The target was an ASCH domain-containing protein from Actinomycetes, possibly a single domain of it: MSVAFTEAAVLNRSKTVTRRKGWWEDRRGRRILTRGTRLTLCRKVMGRKPGEPLVRLCDVEVISVRREPLAAVMGPYTITPAGKVIWTELVAEGFPDLEPMEFMRRYFIDPQGIELADDVTRIEWRYLEEARR

The starting binder was an antibody Fv, numbered sequentially along each chain: VH: DVQLQESGPSLVKPSQTLSLTCSVTGDLIEETGFSWIRKFPGNRLEYMGYVYYKPFTFYNPSLKSRISITRDTSKNQYYLDLNSVTTEDTATYYCANEFNDYWGQGTLVTVSA VL: DIVLTQSPATLSVTPGNSVSLSCRASQSVWQFLHWYQQKSHESPRLLIKYAMFLVSGIPSRFSGSGSGTDFTLSINSVETEDFGMYFCQQNFSVARTFGGGTKLEIK

Structure prediction before any mutation:
């Protein structure tokens, strides 16, 4: 799975959620991801130049997959002692400095034509430790 | 800082095309678009439409094919064209990025014979 | 289109008193409802984002509440600079809309 926009958040393990238009069912209606599915997160999967290597970042295990409206990224929040609003779903997406509308427009509405009421696939994972030999 | 300023005619005759320019100075750090919003004499606000950087344009259905919103990136300018105007198009016209609280000063356009 | 109905249309208040302004949406906009103030001969000013989050620099006497279809803007102890028009606006739909406005005037 490509994480080109959030590589730093993958490397520091703060990204635990991604939302995609697809990844729900294959062309036969079968679920693509279920709890326990293992994924490799990569810098870039598609659109690599000839001879450009696949860069693997880490392995994760899917802990939940659901369909929900894009608007649900609004989600829960907390407020710091200084009065800053922290959008929990955006932190988990790897965009702690964006507001919900900025995130949705930049990555869904403007580039893909997805509206706030349209369903997206919300995928949550945990990070797997590298095995020692 | 970002500054927005509308320019164009203050008087337009019925059936003509109203053409306005929004000039943007300073850098918008956010990858957001710009909107045209108008205020009618009765203090009613209407969203006319907007344009975003990966060319996504929305027009208010009530304006249908009368409206065109375009951009000249080399000049940092946004344009509004409203065709076939009537006296009901008399309003103060704003260019804005209203969600980030950037507004032009507004320009009053009167449609009169 | 999502219609926003603001009430009352006009609200007369003596400075120092508190007021509440209503905005109702014709369908759920979740929390994607925002409040603007416009004084005479000025451009609109954003007061509140996402129904309840006060914009930096706006006085704490302003507050917002609600979600879904019913929203309220409250002003605790109205000051003379608060008189003017107040609009709710939704951007849940690509067809963004404003409410009809509430005029806050001196009693």
């Amino acid at each position: 799975m490509s994480v080109a926009f959030t590589e730093a958040a993958v490397l520091n393990r703060s990204k635990t959620v991604t939302r995609r238009k697809g990844w729900w069912e294959d062309r036969r209606g079968r679920r693509i991801l279920t709890r326990g599915t293992r994924l490799t997160l990569c810098r870039k999967v598609m659109g690599r130049k000839p001879g450009e290597p696949l860069v693997r970042l880490c392995d994760v295990e899917v802990i939940s997959v659901r369909r929900e409206p894009l608007a649900a990224v609004m989600g829960p929040y907390t407020i710091t002692p200084a009065g800053k609003v922290i959008w929990t779903e955006l932190v988990a997406e790897g965009f702690p400095d964006l507001e919900p509308m900025e995130f949705m427009r930049r990555y869904f509405i403007d580039p893909q034509g997805i509206e706030l009421a349209d369903d997206v696939t919300r995928i949550e994972w945990r990070y797997l430790e590298e095995a020692r030999r | 800082d970002v500054q927005l300023q509308e320019s164009g005619p203050s008087l337009v005759k019925p059936s003509q095309t109203l053409s306005l320019t929004c000039s943007v100075t300073g850098d918008l750090i956010e990858e957001t678009g710009f909107s045209w919003i108008r205020k009618f004499p009765g203090n009613r606000l209407e969203y006319m439409g907007y344009v975003y950087y990966k060319p996504f344009t929305f027009y208010n259905p009530s304006l249908k094919s009368r409206i065109s919103i375009t951009r000249d990136t080399s000049k940092n300018q946004y344009y509004l064209d409203l065709n076939s105007v009537t006296t009901e198009d008399t309003a103060t016209y704003y260019c804005a990025n209203e969600f980030n609280d950037y507004w032009g000063q507004g320009t009053l356009v009167t449609v009169s014979a | 289109d999502i219609v926003l109905t603001q009430s009352p249309a006009t609200l007369s208040v003596t400075p120092g008193n508190s007021v509440s302004l209503s905005c109702r949406a014709s369908q759920s906009v979740w929390q994607f409802l925002h409040w603007y103030q416009q004084k005479s001969h000025e451009s609109p000013r954003l007061l509140i984002k996402y129904a309840m989050f006060l914009v930096s620099g706006i006085p704490s006497r302003f507050s917002g509440s609600g979600s879904g279809t019913d929203f309220t803007l409250s002003i605790n102890s109205v000051e003379t600079e608060d008189f003017g028009m107040y609009f709710c606006q939704q951007n849940f739909s690509v067809a963004r809309t404003f409410g009809g406005g509430t005029k806050l005037e001196i009693k």

The site centered on two helical stretches of the target, bearing A71 and M74, and M101, M104 and R105. Beside them lay the strand residues Y77, V85 and W87 and loop residues including E99, D110 and L116. All structures and effects on binding described here were inferred by computation, and none was measured. Each variant was compared with the template, the best design up to that point, which was initially the starting Fv.

The first variant carried light-chain Y50L in CDR-L2. The tyrosine lay against the target's M74, W87, E99, P100 and M101 and hydrogen-bonded to the M101 backbone. The mutation was predicted to be severely damaging. No reliable binding pose emerged, probably because leucine offers neither the broad ring nor the hydroxyl.

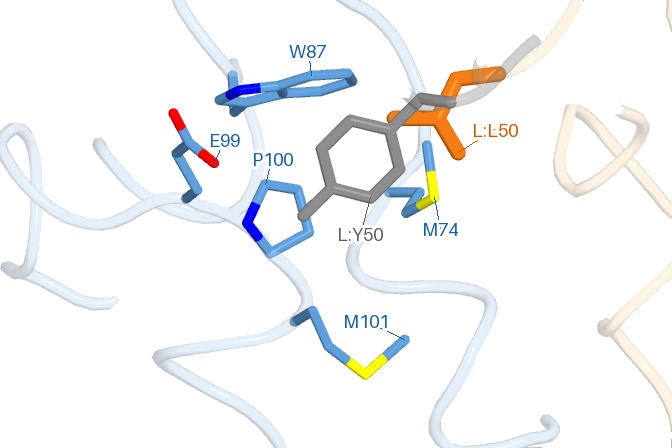
Light-chain Y50L near target M74, W87, P100 and M101, with the old side chain gray, the new one orange and target residues blue. Only one of the repeated predictions is pictured each time, with dashes for its possible hydrogen bonds; the text counts only contacts that most of the models share.

Light-chain F92K altered a CDR-L3 phenylalanine that rested on the target's L116 and A117. This was expected to hurt badly. The complex could not be modelled with confidence, and a flexible, charged lysine was presumably a poor partner for two nonpolar side chains.

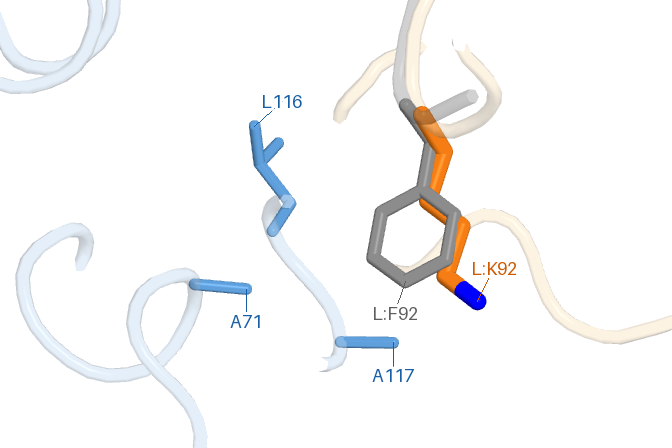
Light-chain F92K, laid onto the template's pose, beside target A71, L116 and A117.

In CDR-L1, light-chain W30L replaced a tryptophan covering the target's P69, A71 and A72. The predicted damage was large, and the binder's placement became uncertain. Proline and alanine present a shallow surface, which a flat indole can probably cover better than a short, branched chain.

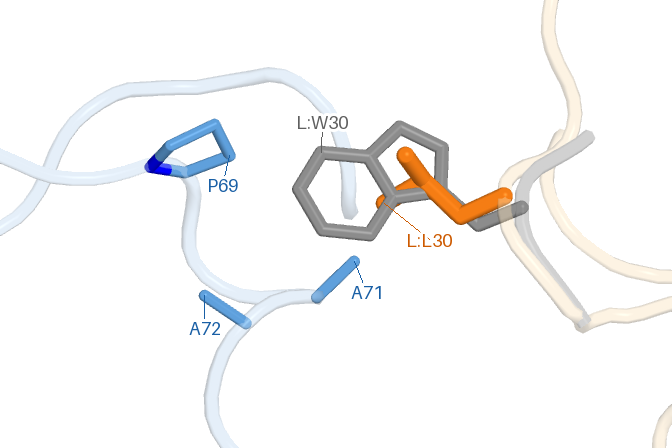
Light-chain W30L with target P69, A71 and A72.

Light-chain F32M changed a residue of the same loop that nestled among the target's A71, M74, M101, M104 and L116. It was predicted to be highly damaging, leaving no dependable pose. Methionine preserved the nonpolar character, so the rigid shape of the ring was the likely missing ingredient.

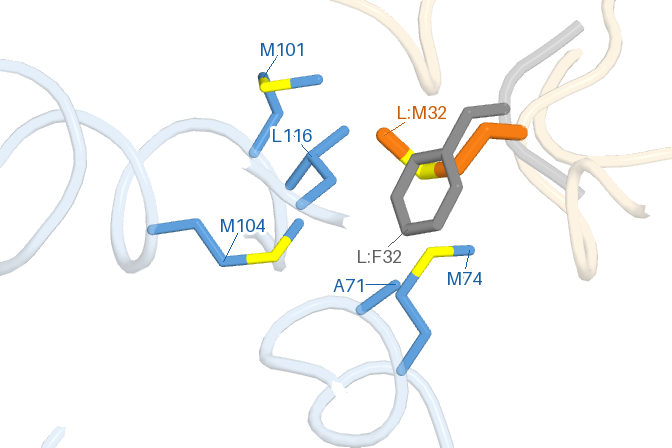
Light-chain F32M among target A71, M74, M101, M104 and L116.

Light-chain W30I/F53L combined a change to the tryptophan over target P69, A71 and A72 with one to the CDR-L2 phenylalanine on target Y77, V85 and W87. The pair was expected to hurt. Leucine kept all three partners, whereas isoleucine only grazed A71, and light-chain F92 lost the target's A117. This pointed toward position 30, although neither mutation was tested alone. The contacts did not explain why the loss was milder than with W30L.

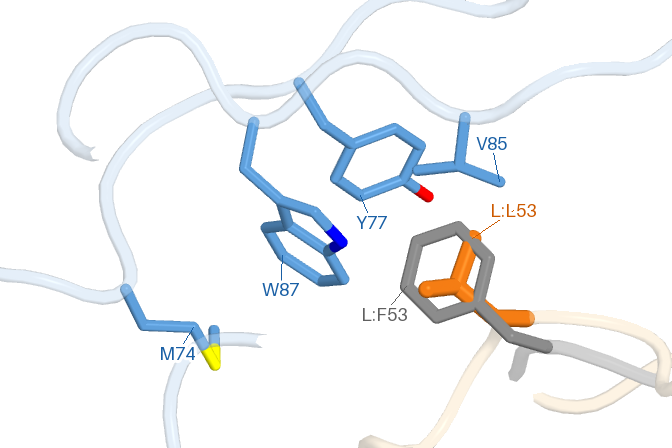
Light-chain F53L, one of the two mutations, near target Y77, V85 and W87.

Light-chain W30S put a small polar residue in place of the indole that spanned target P69, A71 and A72. A steep loss of binding was predicted. Serine made no lasting contact with the target, consistent with a need for a wide nonpolar face here.

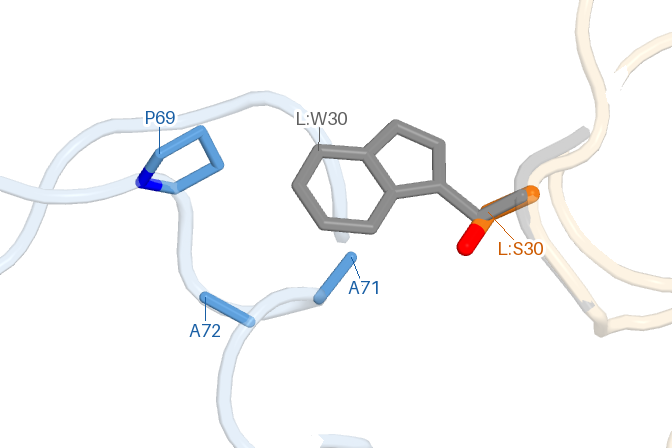
Light-chain W30S opposite target P69, A71 and A72.

Light-chain Q31R/R96H altered a CDR-L1 glutamine touching the target's M74 and a CDR-L3 arginine close to the target's R105. The combination was predicted to be advantageous and became the template. The new arginine retained M74 and hydrogen-bonded to the backbone of target G75, the histidine only brushed R105, and light-chain F92 gained target A71. The added hydrogen bond, relief of repulsion between two positive charges, or both could have been responsible.

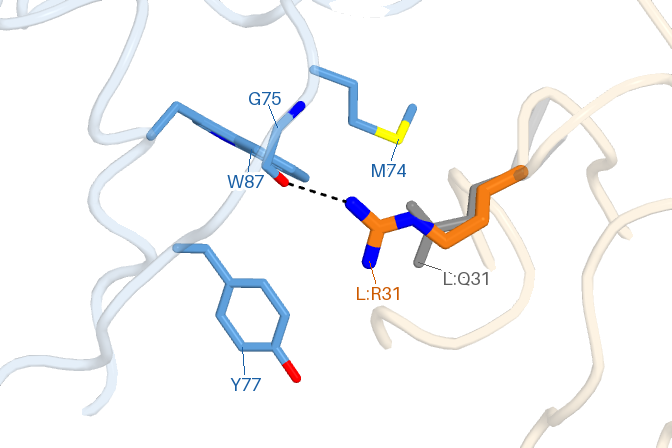
Light-chain Q31R, one of the two mutations, near target M74 and G75.

Heavy-chain N100Y enlarged a CDR-H3 residue that had no persistent contact with the target. It was predicted to be tolerated, with essentially no change, and was not carried forward. The tyrosine also failed to engage the target, suggesting that an aromatic ring adds little without a surface to lie on.

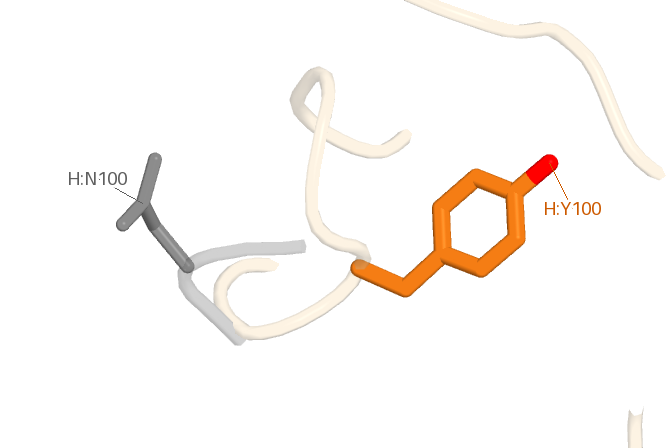
Heavy-chain N100Y, with the template laid onto the variant's pose and no target residue near enough to draw.

Light-chain H96D replaced the histidine at the edge of the target's R105. This mutation was expected to help, and it joined Q31R in the template. Aspartate formed a salt bridge with R105, while target R106 gained packing from heavy-chain Y52 and a salt bridge from heavy-chain E98. Position 96 had now passed from positive through largely neutral to negative, and complementing R105 was the likely benefit.

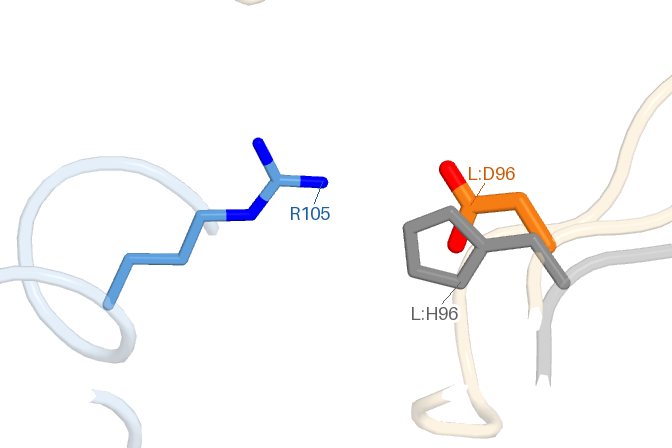
Light-chain H96D facing target R105.

Heavy-chain Y50D, in CDR-H2, removed a tyrosine that packed against the target's R105 and D110 and hydrogen-bonded to the latter. The prediction was of severe damage. Aspartate did pair with R105, and light-chain R31 gained a hydrogen bond to the target's M74 backbone. However, heavy-chain E98 lost target R106, and heavy-chain F99 lost target M101 and R105. Another salt bridge apparently could not replace the ring and its hydroxyl, and an acid may also have been unwelcome near D110.

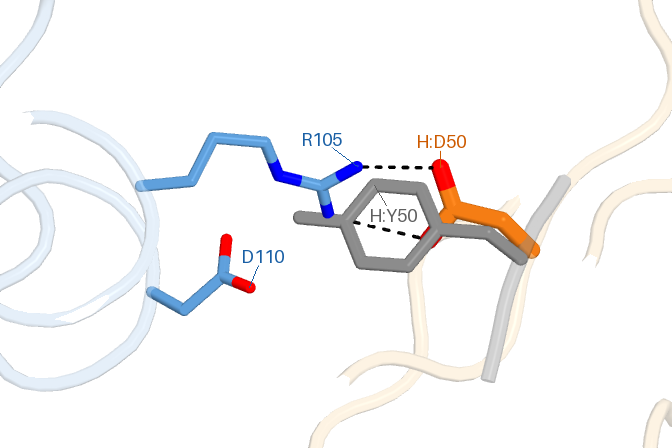
Heavy-chain Y50D with target R105 and D110.

Light-chain K49G/Y50R changed a framework lysine salt-bridged to the target's E99, along with the tyrosine lying across target M74, W87 and E99 through M101. Together they were expected to hurt greatly, and no trustworthy pose was found. Glycine could not supply the ion pair, and arginine brought charge to a mostly nonpolar patch, but their shares of the loss could not be separated.

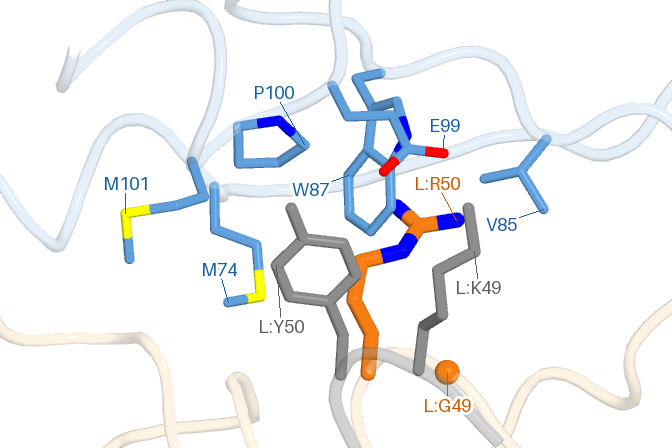
Light-chain K49G/Y50R, laid onto the template's pose, near target M74, W87, E99 and M101.

Light-chain F32L exchanged the ring enclosed by target A71, M74, M101, M104 and L116 for a branched side chain. It was predicted to be damaging. Leucine reached only M74 and M101. Around target M74, light-chain W30 took up packing, and light-chain R31 traded its own packing for a backbone hydrogen bond. These adjustments seemingly did not make up for an underfilled pocket.

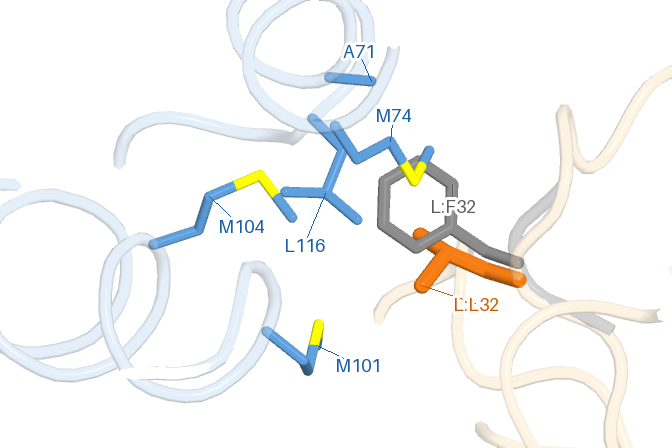
Light-chain F32L among target A71, M74, M101, M104 and L116.

Heavy-chain F99N was paired with light-chain F92I. The first phenylalanine, in CDR-H3, contacted the target's M101, E102 and R105, and the second its A71, L116 and A117. The variant was expected to hurt binding substantially. Asparagine held only E102, now with a hydrogen bond, and isoleucine only L116. Light-chain W30 slid from target P69 and A72 to L116 and A117, light-chain V94 lost target E115, and heavy-chain E98 approached the like-charged target E102. Losing two rings probably unsettled the whole fit, with neither identifiable as the cause.

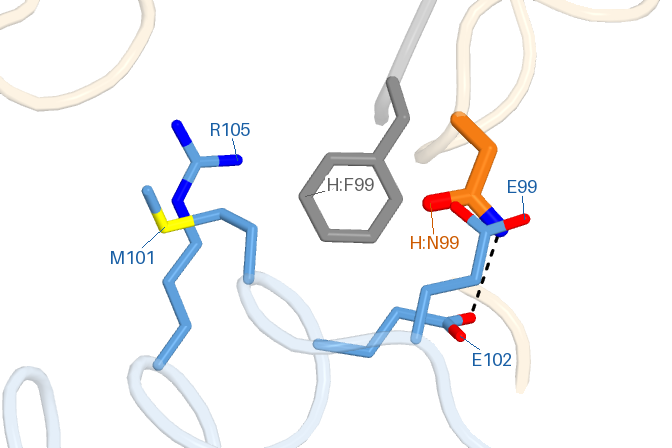
Heavy-chain F99N, one of the two mutations, near target M101, E102 and R105.

Heavy-chain E98D was combined with light-chain F32I. The glutamate bridged the target's R105 and R106, and the phenylalanine filled the pocket around target M74 and M101. Heavy damage was predicted. The shorter acid retained only R105, isoleucine lost A71, M104 and L116, and light-chain R31 again swapped packing on M74 for a backbone hydrogen bond. Reduced reach at either position, or both, may have been to blame.

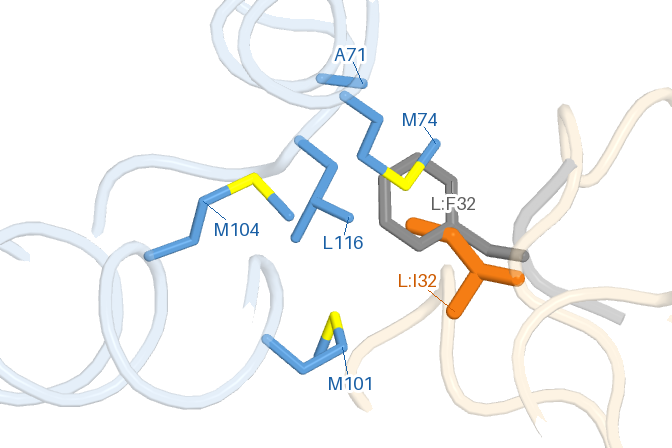
Light-chain F32I, one of the two mutations, among target A71, M74, M101, M104 and L116.

Light-chain D96M substituted a neutral side chain for the aspartate paired with the target's R105. This was predicted to be damaging. Methionine scarcely met R105, heavy-chain Y50 and F99 stopped packing against it, and light-chain V94 lost target E115, although heavy-chain E98 gained a backbone hydrogen bond with R105. As with histidine, the missing negative charge was the likely shortcoming, and the aspartate may also have held R105 in place for its neighbors.

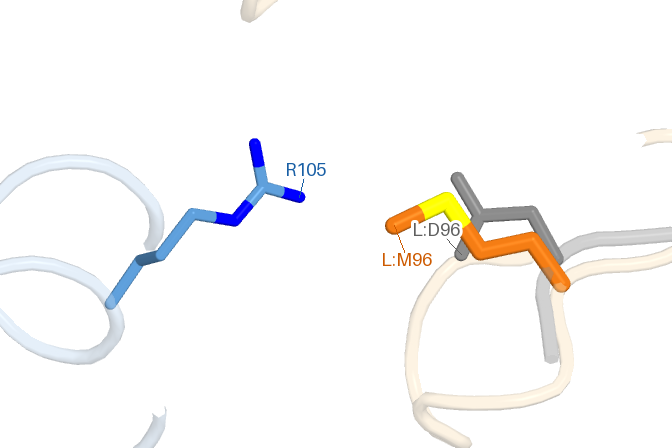
Light-chain D96M facing target R105.

Light-chain Y50R/F53Y altered both CDR-L2 rings, the tyrosine hydrogen-bonded to the target's M101 backbone and the phenylalanine on target Y77, V85 and W87. The pair was expected to hurt severely, and its pose remained unresolved. Given the earlier replacements of light-chain Y50, the arginine was the likelier cause, but the added hydroxyl at position 53 was never assessed alone.

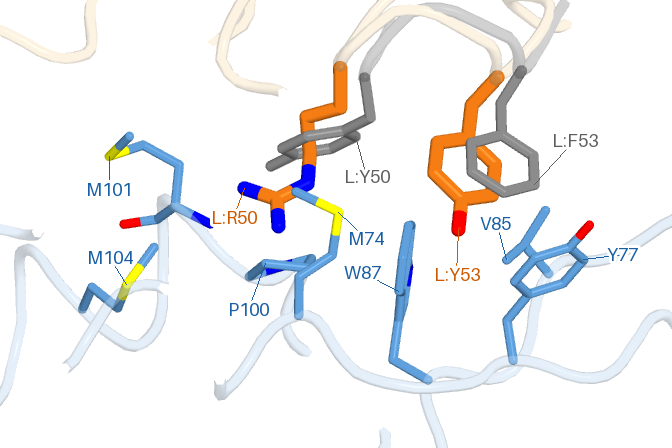
Light-chain Y50R/F53Y, laid onto the template's pose, near target M74, Y77, V85, W87 and M101.

The best design overall carried light-chain Q31R/R96D. It had a confidently modelled interface and was predicted to bind far better than the starting Fv.

Its sequence was: VH: DVQLQESGPSLVKPSQTLSLTCSVTGDLIEETGFSWIRKFPGNRLEYMGYVYYKPFTFYNPSLKSRISITRDTSKNQYYLDLNSVTTEDTATYYCANEFNDYWGQGTLVTVSA VL: DIVLTQSPATLSVTPGNSVSLSCRASQSVWRFLHWYQQKSHESPRLLIKYAMFLVSGIPSRFSGSGSGTDFTLSINSVETEDFGMYFCQQNFSVADTFGGGTKLEIK

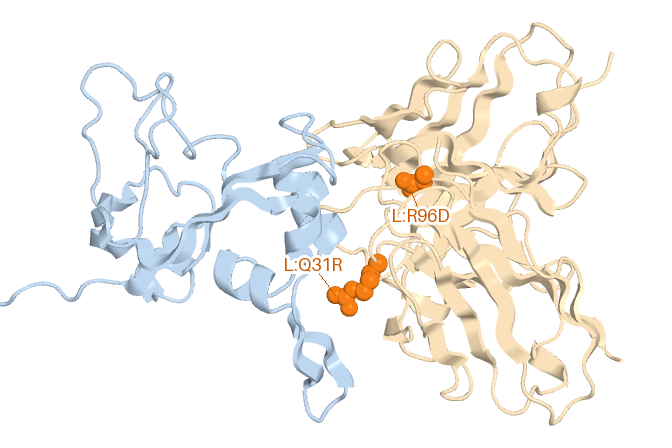
The final complex, with the target pale blue, the binder pale orange and side chains differing from the start as orange spheres.

The predictions favored broad aromatic side chains over the target's nonpolar surface: light-chain W30 on P69, A71 and A72, light-chain F32 in the methionine-lined pocket, light-chain Y50 at M101 with its hydrogen bond, and light-chain F92 on L116 and A117. Light-chain R31, K49 and F53 and heavy-chain E98 and F99 belonged to the preferred interface too, but were changed only in pairs, so their individual value remained uncertain.

Around the target's R105, the predictions favored an acid at light-chain position 96 and a tyrosine at heavy-chain position 50 that also reached target D110. They argued against a neutral, and probably a positive, residue at light-chain 96, against charge on the nonpolar patches, and against giving up a well-seated ring for an aliphatic side chain or an extra salt bridge.